Designing a minibinder against IalB

The target is Invasion associated locus B (IalB) protein from Alphaproteobacteria.

Target sequence: MTSFRIHSIRFIATVAVLTAGLAAPVRAQEPNLGTFTDWIAYDYDQSGSKRCTMASQPKKDEGDYTKRGAIWAFVMHRPKEGATGEVGFFMGYPLKEGSLVKVTIGGQTFDLFTSGEGAYAWPEDEPKLIAAMRGGASMVVKGVSARGTNTIDTYSLSGFTAAKGAIDKECGVK

Starting binder sequence: SKAREKKLRAARALLKNAEEVYEKGIQGKMSGQEAMLRLSFIRSELQALASDSDDDDEELQQVVRQASQLLNDFQDQQQQ

Co-folded model of the target and the binder:
Amino acid sequence: MTSFRIHSIRFIATVAVLTAGLAAPVRAQEPNLGTFTDWIAYDYDQSGSKRCTMASQPKKDEGDYTKRGAIWAFVMHRPKEGATGEVGFFMGYPLKEGSLVKVTIGGQTFDLFTSGEGAYAWPEDEPKLIAAMRGGASMVVKGVSARGTNTIDTYSLSGFTAAKGAIDKECGVK
Amino acid sequence: SKAREKKLRAARALLKNAEEVYEKGIQGKMSGQEAMLRLSFIRSELQALASDSDDDDEELQQVVRQASQLLNDFQDQQQQ
């Protein structure tokens, strides 16, 4: 009869696994009217005049630039100043004087006038351009710099309609 | 002139706004994305004021340059 047993003591050690967590992403303060997929929306007061703005950055920016400034697409309401539904772009470079920026959404193309680093829809085109952005999935924006560099920026229109609804509601625009 | 003085006051008020937006963005009191967008608008407004002025108003141009520097510096820090 084999009576000898190996005496084994197994202790279950509780290992506290310190996950080196991802550095918690700096919790950026959210835009106060919300983030709507690829569009942010907020309001602020400037010199006693309320402004409601929605904006997006391109998903793809193409052009032979070493350094390019901030690139934005936006819609703004300035109701006390009698200006609502203003559509524009900041291109991040000085635009070629007298040039137009071309915006294409599906089969529709709009020419925007330029000033400095900005391109702006003509007031009579703003409703049509907004309608195209509500109905589209993507938007292509083409410009030329003062130095002759051509750029092509591609924006997502995902969340455009929801962001537009938020700024319309906040600024009392129908 | 009185019209020029009014433009300079408006331009300097916009620059003070830009400085406040810059500081809030640096301090984390405003998101970097919102701060950069607001700085872009303020610079555009200053450029419009300066372009509506009679020839080469150096004081207005200096305000535009200062706002441009704030925007550029903020953008550079967001990429660091």

All the structures and binding effects described here come from computation, not from measurement.

1. The first mutant changes the binder from M to T at position 30 and E to Y at position 45. It is predicted to bind much worse, and no reliable bound structure emerges. M30 only grazes target Q29, whereas E45, in the binder's second helix, forms a salt bridge with target R51. Uncharged tyrosine cannot replace that pairing, which may explain the loss. The starting binder stays as the working design.

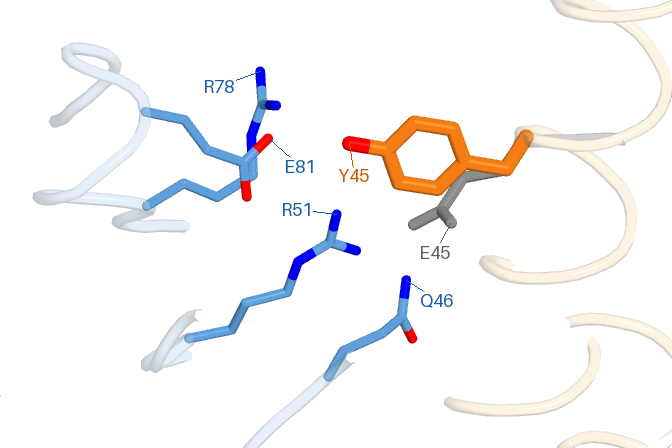
E to Y at position 45, overlaid on the earlier pose near target Q46, R51, R78 and E81, with the old side chain gray, the new one orange and target residues blue. Throughout, dashed lines are the polar contacts of just the one model drawn; the text goes by what most predictions agree on, which may be fewer bonds.

2. Next come L to N at position 37 and E to T at position 45, together expected to reduce affinity sharply. The mutant cannot be placed on the target with confidence. Binder L37 normally rests against target Y42, A55 and W72, a largely hydrophobic patch ill-suited to polar asparagine. Threonine also gives up the charge that pairs with target R51, so either substitution could be responsible.

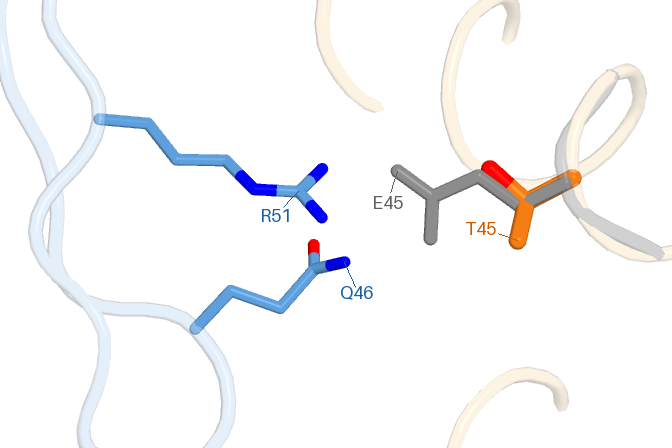
E to T at position 45, overlaid on the earlier pose beside target Q46 and R51.

3. Combining Q to D at position 33 with L to I at position 37 is predicted to be very harmful. The binder settles differently: residue 33 leaves target I40 and W72, residue 37 moves from its patch to target F90, and binder D76 loses its salt bridge with target K67. Isoleucine is as greasy as leucine but branches closer to the backbone, so shape may matter here.

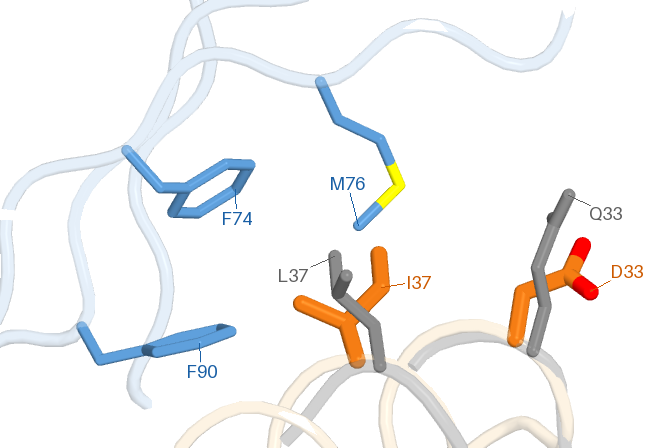
L to I at position 37 and Q to D at position 33, with the old binder overlaid on the new pose near target F74, M76 and F90.

4. With E to K at position 34 and F to K at position 41, the binder is predicted to bind far worse and has no dependable docked position. Binder E34 lies against target Y42, while F41 sits among target T53, F74, M76 and F90. Lysine at 41 would trade an aromatic ring for a charge in mostly nonpolar surroundings, a plausible cost.

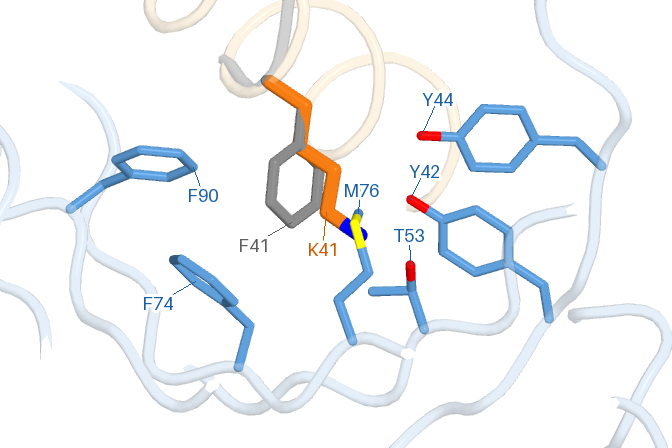
F to K at position 41, overlaid on the earlier pose among target Y42, Y44, T53, F74, M76 and F90.

5. This mutant carries S to H at position 31 and R to Y at position 38, and is expected to reduce affinity. In the binder's loop, histidine reaches target Q29, E30 and P31, where serine only skimmed the surface. Tyrosine at 38 keeps arginine's contact with target Y44 but loses Y42. Binder Q33 also gains a hydrogen bond to target Q57, so the contacts do not readily explain the decline.

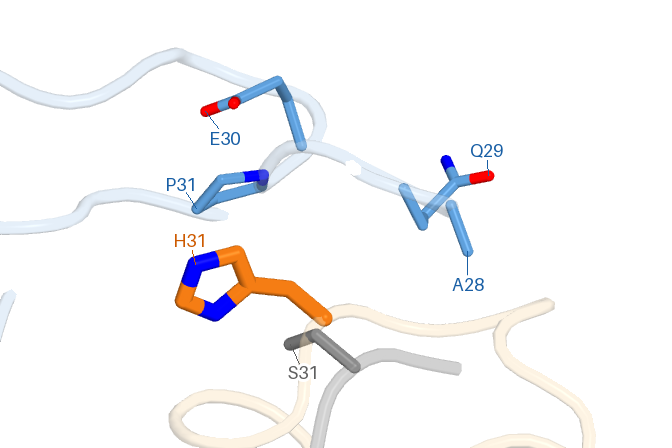
S to H at position 31, beside target A28, Q29, E30 and P31.

6. Changing L to E at position 37, R to Q at position 38 and S to L at position 44 is predicted to be severely harmful. No trustworthy complex results. Glutamate would bring a charge to the hydrophobic patch under binder L37, and glutamine shortens the side chain lying along target Y42 and Y44. Leucine lacks the hydroxyl with which binder S44 bonds to target Y120.

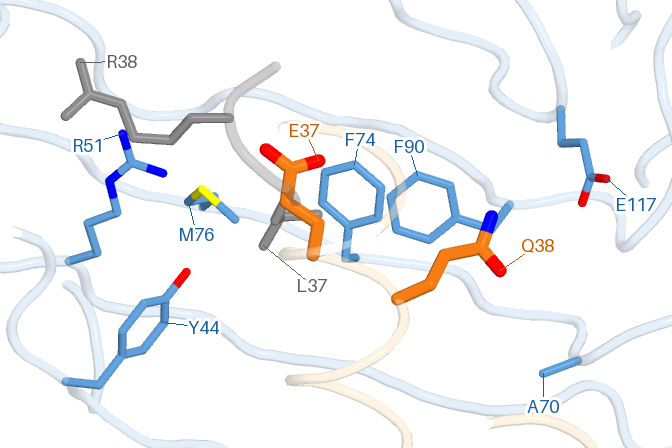
L to E at position 37 and R to Q at position 38, with target Y44, R51, A70, F74, M76, F90 and E117.

7. Here the substitutions are Q to M at position 33, M to V at position 36 and S to N at position 40. A large drop in affinity is expected. Residue 33 still meets target I40 and W72, and residue 40 still meets target F90. The shorter valine, however, hardly reaches target A70 and W72, and binder Q75 loses its hold on target R68 and G69. This edge of the interface may have loosened.

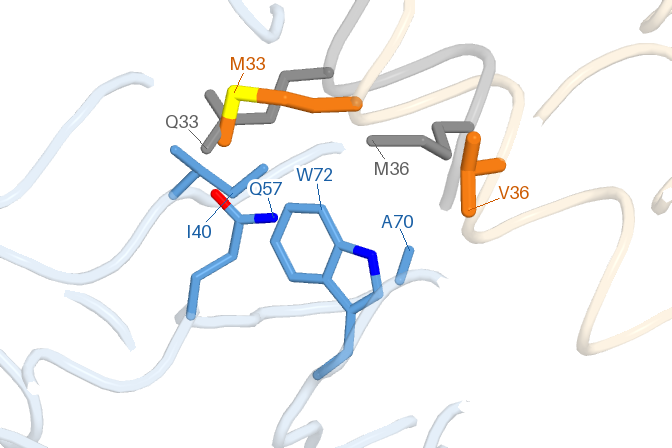
Q to M at position 33 and M to V at position 36, near target I40, Q57, A70 and W72.

8. A mutant with N to G at position 17, K to Y at position 29 and D to F at position 76 is predicted to bind much worse. The binder moves on the target, though residues 17 and 29 touch it only lightly before and after. Phenylalanine in the third helix forfeits the salt bridge to target K67 and finds no lasting partner. Glycine might also destabilize the first helix.

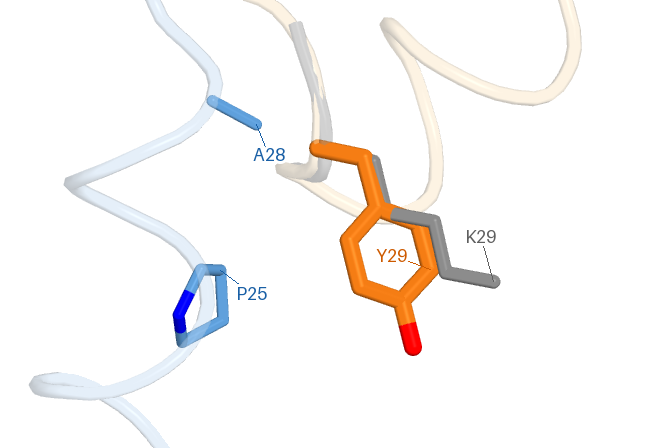
K to Y at position 29, with the old binder overlaid on the new pose near target P25 and A28.

9. Substituting E to G at position 34, S to A at position 40 and S to T at position 44 is predicted to be harmful. Glycine has no side chain to lay against target Y42. Residues 40 and 44 both stay on target F90, but threonine misses serine's hydrogen bond to target Y120. New contacts from binder Q33 to target Q57 and binder L37 to target F90 apparently do not compensate.

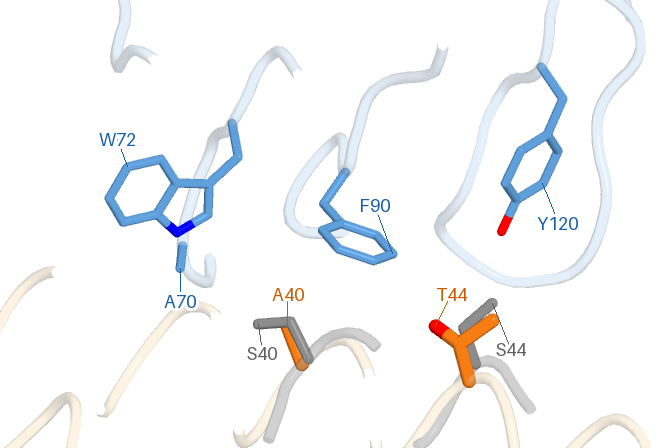
S to T at position 44 and S to A at position 40, near target A70, W72, F90 and Y120.

10. G to N at position 28, E to Q at position 34 and S to L at position 40 are together expected to enhance affinity. Leucine offers target F90 a larger hydrophobic partner than serine, an appealing explanation that is not tested alone. Glutamine preserves the contact with target Y42, and asparagine brushes target V26 through Q29. Although binder S44 leaves target F90 and binder Q75 loses its bond to the backbone of target R68, this mutant becomes the working design.

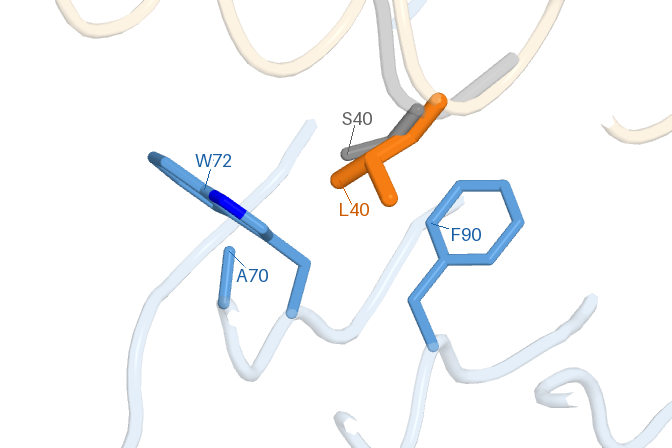
S to L at position 40, beside target A70, W72 and F90.

11. The pairing of S to N at position 31 and Q to A at position 77 is predicted to be harmless, with no real gain. Asparagine improves on serine's faint contact, hydrogen bonding to the backbone of target Q29 and touching P31. Residue 77 stays clear of the target in either form. Extra contact with this target loop seems to count for little, and neither substitution is kept.

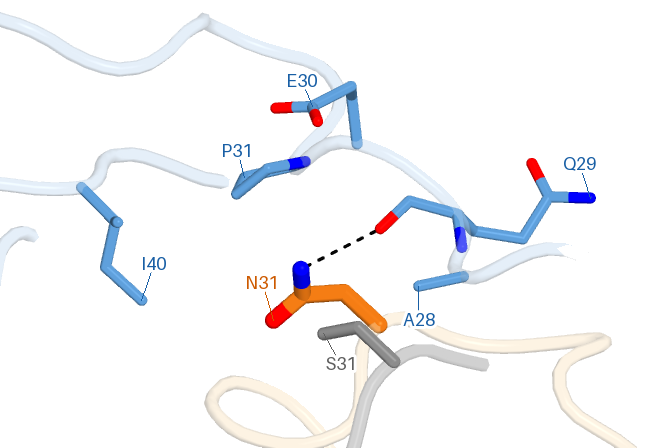
S to N at position 31, near target A28, Q29, E30, P31 and I40.

12. With Q to V at position 33, M to Y at position 36 and L to R at position 37, the mutant is predicted to bind far worse. The binder is repositioned. Residue 33 leaves target Q57 and W72, residue 36 leaves target A70, and arginine lies against target I40 instead of Y42 and W72. Despite some new contacts, binder Q34, F41 and S44 also lose partners, suggesting that the disturbance spreads along the helix.

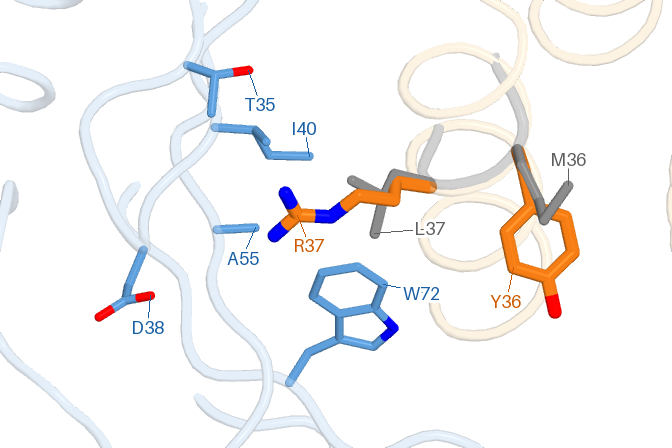
L to R at position 37 and M to Y at position 36, with the old binder overlaid on the new pose near target T35, D38, I40, A55 and W72.

13. Next are R to E at position 38, R to H at position 43 and E to R at position 45, a set expected to reduce affinity. Glutamate at 38 stays on target Y44 and adds a hydrogen bond to Y42. But histidine drops the salt bridge to target E117, and arginine at 45 puts a positive charge beside target R51, turning attraction into likely repulsion. Those losses probably outweigh the new bond.

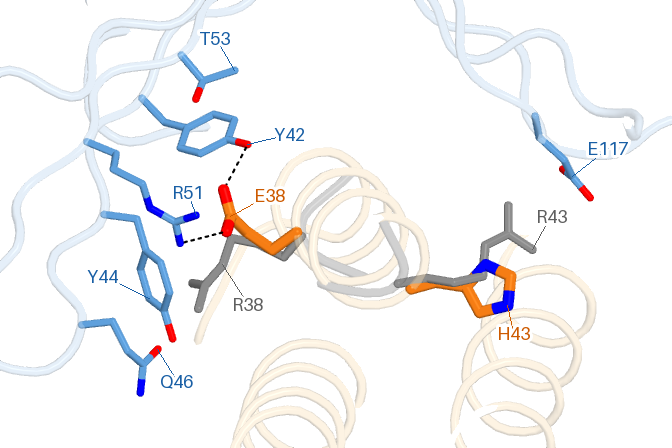
R to E at position 38 and R to H at position 43, with target Y42, Y44, Q46, R51, T53 and E117.

14. Introducing Q to D at position 33, R to K at position 43 and L to A at position 46 leaves predicted affinity essentially unchanged. Lysine maintains the salt bridge to target E117, and binder residue 46 remains out of contact. Aspartate still touches target W72 but loses the hydrogen bond to Q57. Its tolerance here casts suspicion on isoleucine 37 in mutant 3, though the backgrounds differ. The working design stands.

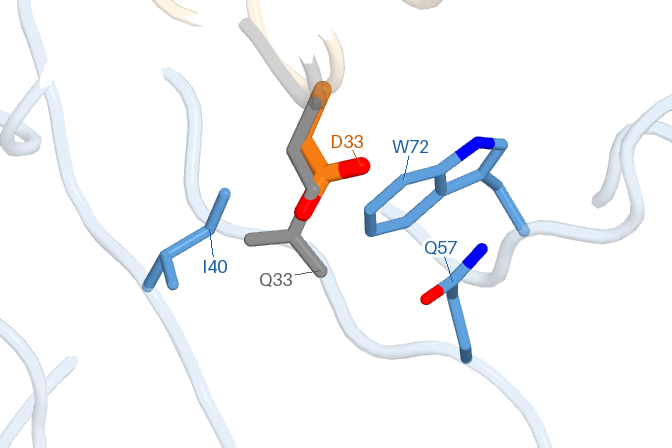
Q to D at position 33, near target I40, Q57 and W72.

15. This mutant has Q to A at position 33, L to A at position 37 and R to L at position 38. It is predicted to be very harmful. Residue 33 loses its bond to target Q57, and residue 37 keeps target Y42 but no longer reaches W72. Leucine at 38 covers target Y42 and Y44, yet the binder slips into another orientation, perhaps because alanine underfills the space at 37.

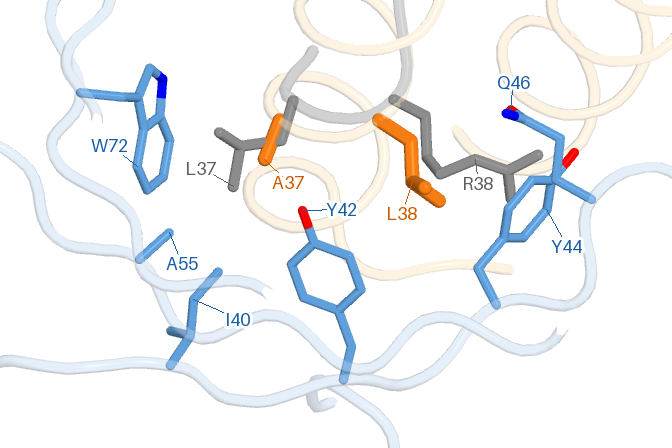
L to A at position 37 and R to L at position 38, among target I40, Y42, Y44, Q46, A55 and W72.

16. Changing M to L at position 36, L to W at position 37 and R to W at position 38 is expected to reduce affinity greatly. The bound arrangement becomes too uncertain to read. The original side chains fit against target A70, Y42, W72 and Y44, and adjacent tryptophans may simply be too bulky there, however hydrophobic they are.

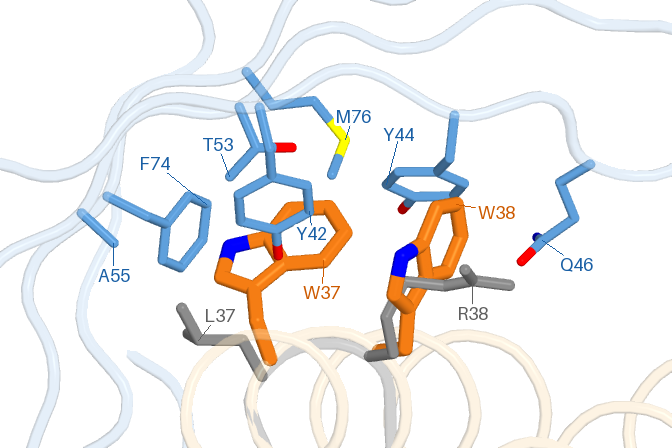
L to W at position 37 and R to W at position 38, overlaid on the earlier pose near target Y42, Y44, Q46, T53, A55, F74 and M76.

17. With A to E at position 13 and F to Y at position 41, the mutant is predicted to bind better. Tyrosine leaves target T53 but keeps the ring against F74, M76 and F90, while its hydroxyl hydrogen bonds to target R78 and E86. Glutamate bonds to target S47, where alanine had no regular contact. Binder N17 and R38 gain bonds to target S47 and Q46, respectively, while binder S44 and E45 lose theirs to target Y120 and Q46. Either substitution could supply the benefit, and both are kept.

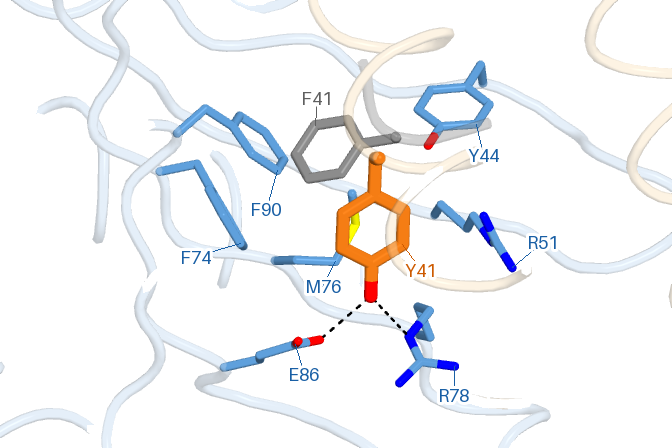
F to Y at position 41, among target Y44, R51, F74, M76, R78, E86 and F90.

Mutant 17 is the best design overall, with a confidently modelled interface, and is predicted to bind far better than the starting binder. It carries E13, N28, Q34, L40 and Y41.

Final binder sequence: SKAREKKLRAARELLKNAEEVYEKGIQNKMSGQQAMLRLLYIRSELQALASDSDDDDEELQQVVRQASQLLNDFQDQQQQ

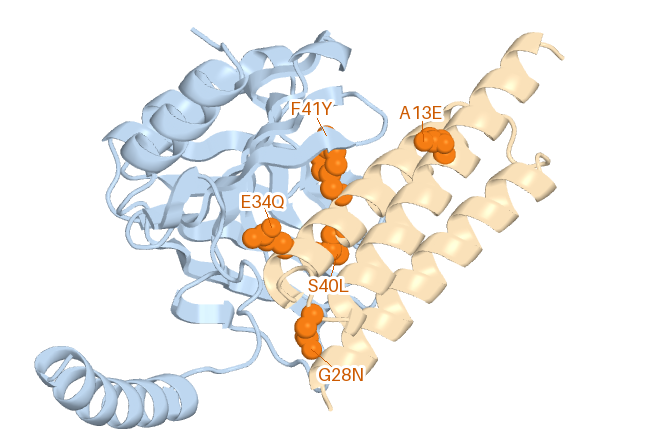
The final complex, with the target pale blue, the binder pale orange and side chains that differ from the start as orange spheres.

The predictions favor a second helix that lays well-fitted hydrophobic side chains across the target's strands, though no substitution was tested alone. Binder position 37 appears to need leucine against target Y42, A55 and W72, since every mutant replacing it is predicted to bind much worse. Methionine is favored at 36, by target A70, and leucine at 40, on target F90. Position 41 suits an aromatic ring, with tyrosine also reaching target R78 and E86.

Around this core, the predictions favor a positive charge at binder position 43 for target E117 and glutamate at 45 for target R51. Binder Q34 and R38 cover target Y42 and Y44, while binder E13 and N17 hydrogen bond to target S47. Positions 31, 33, 46 and 77 allow some variation. The things to avoid are charges in the hydrophobic core, changes of size or branching at 36 and 37, and a positive side chain facing target R51.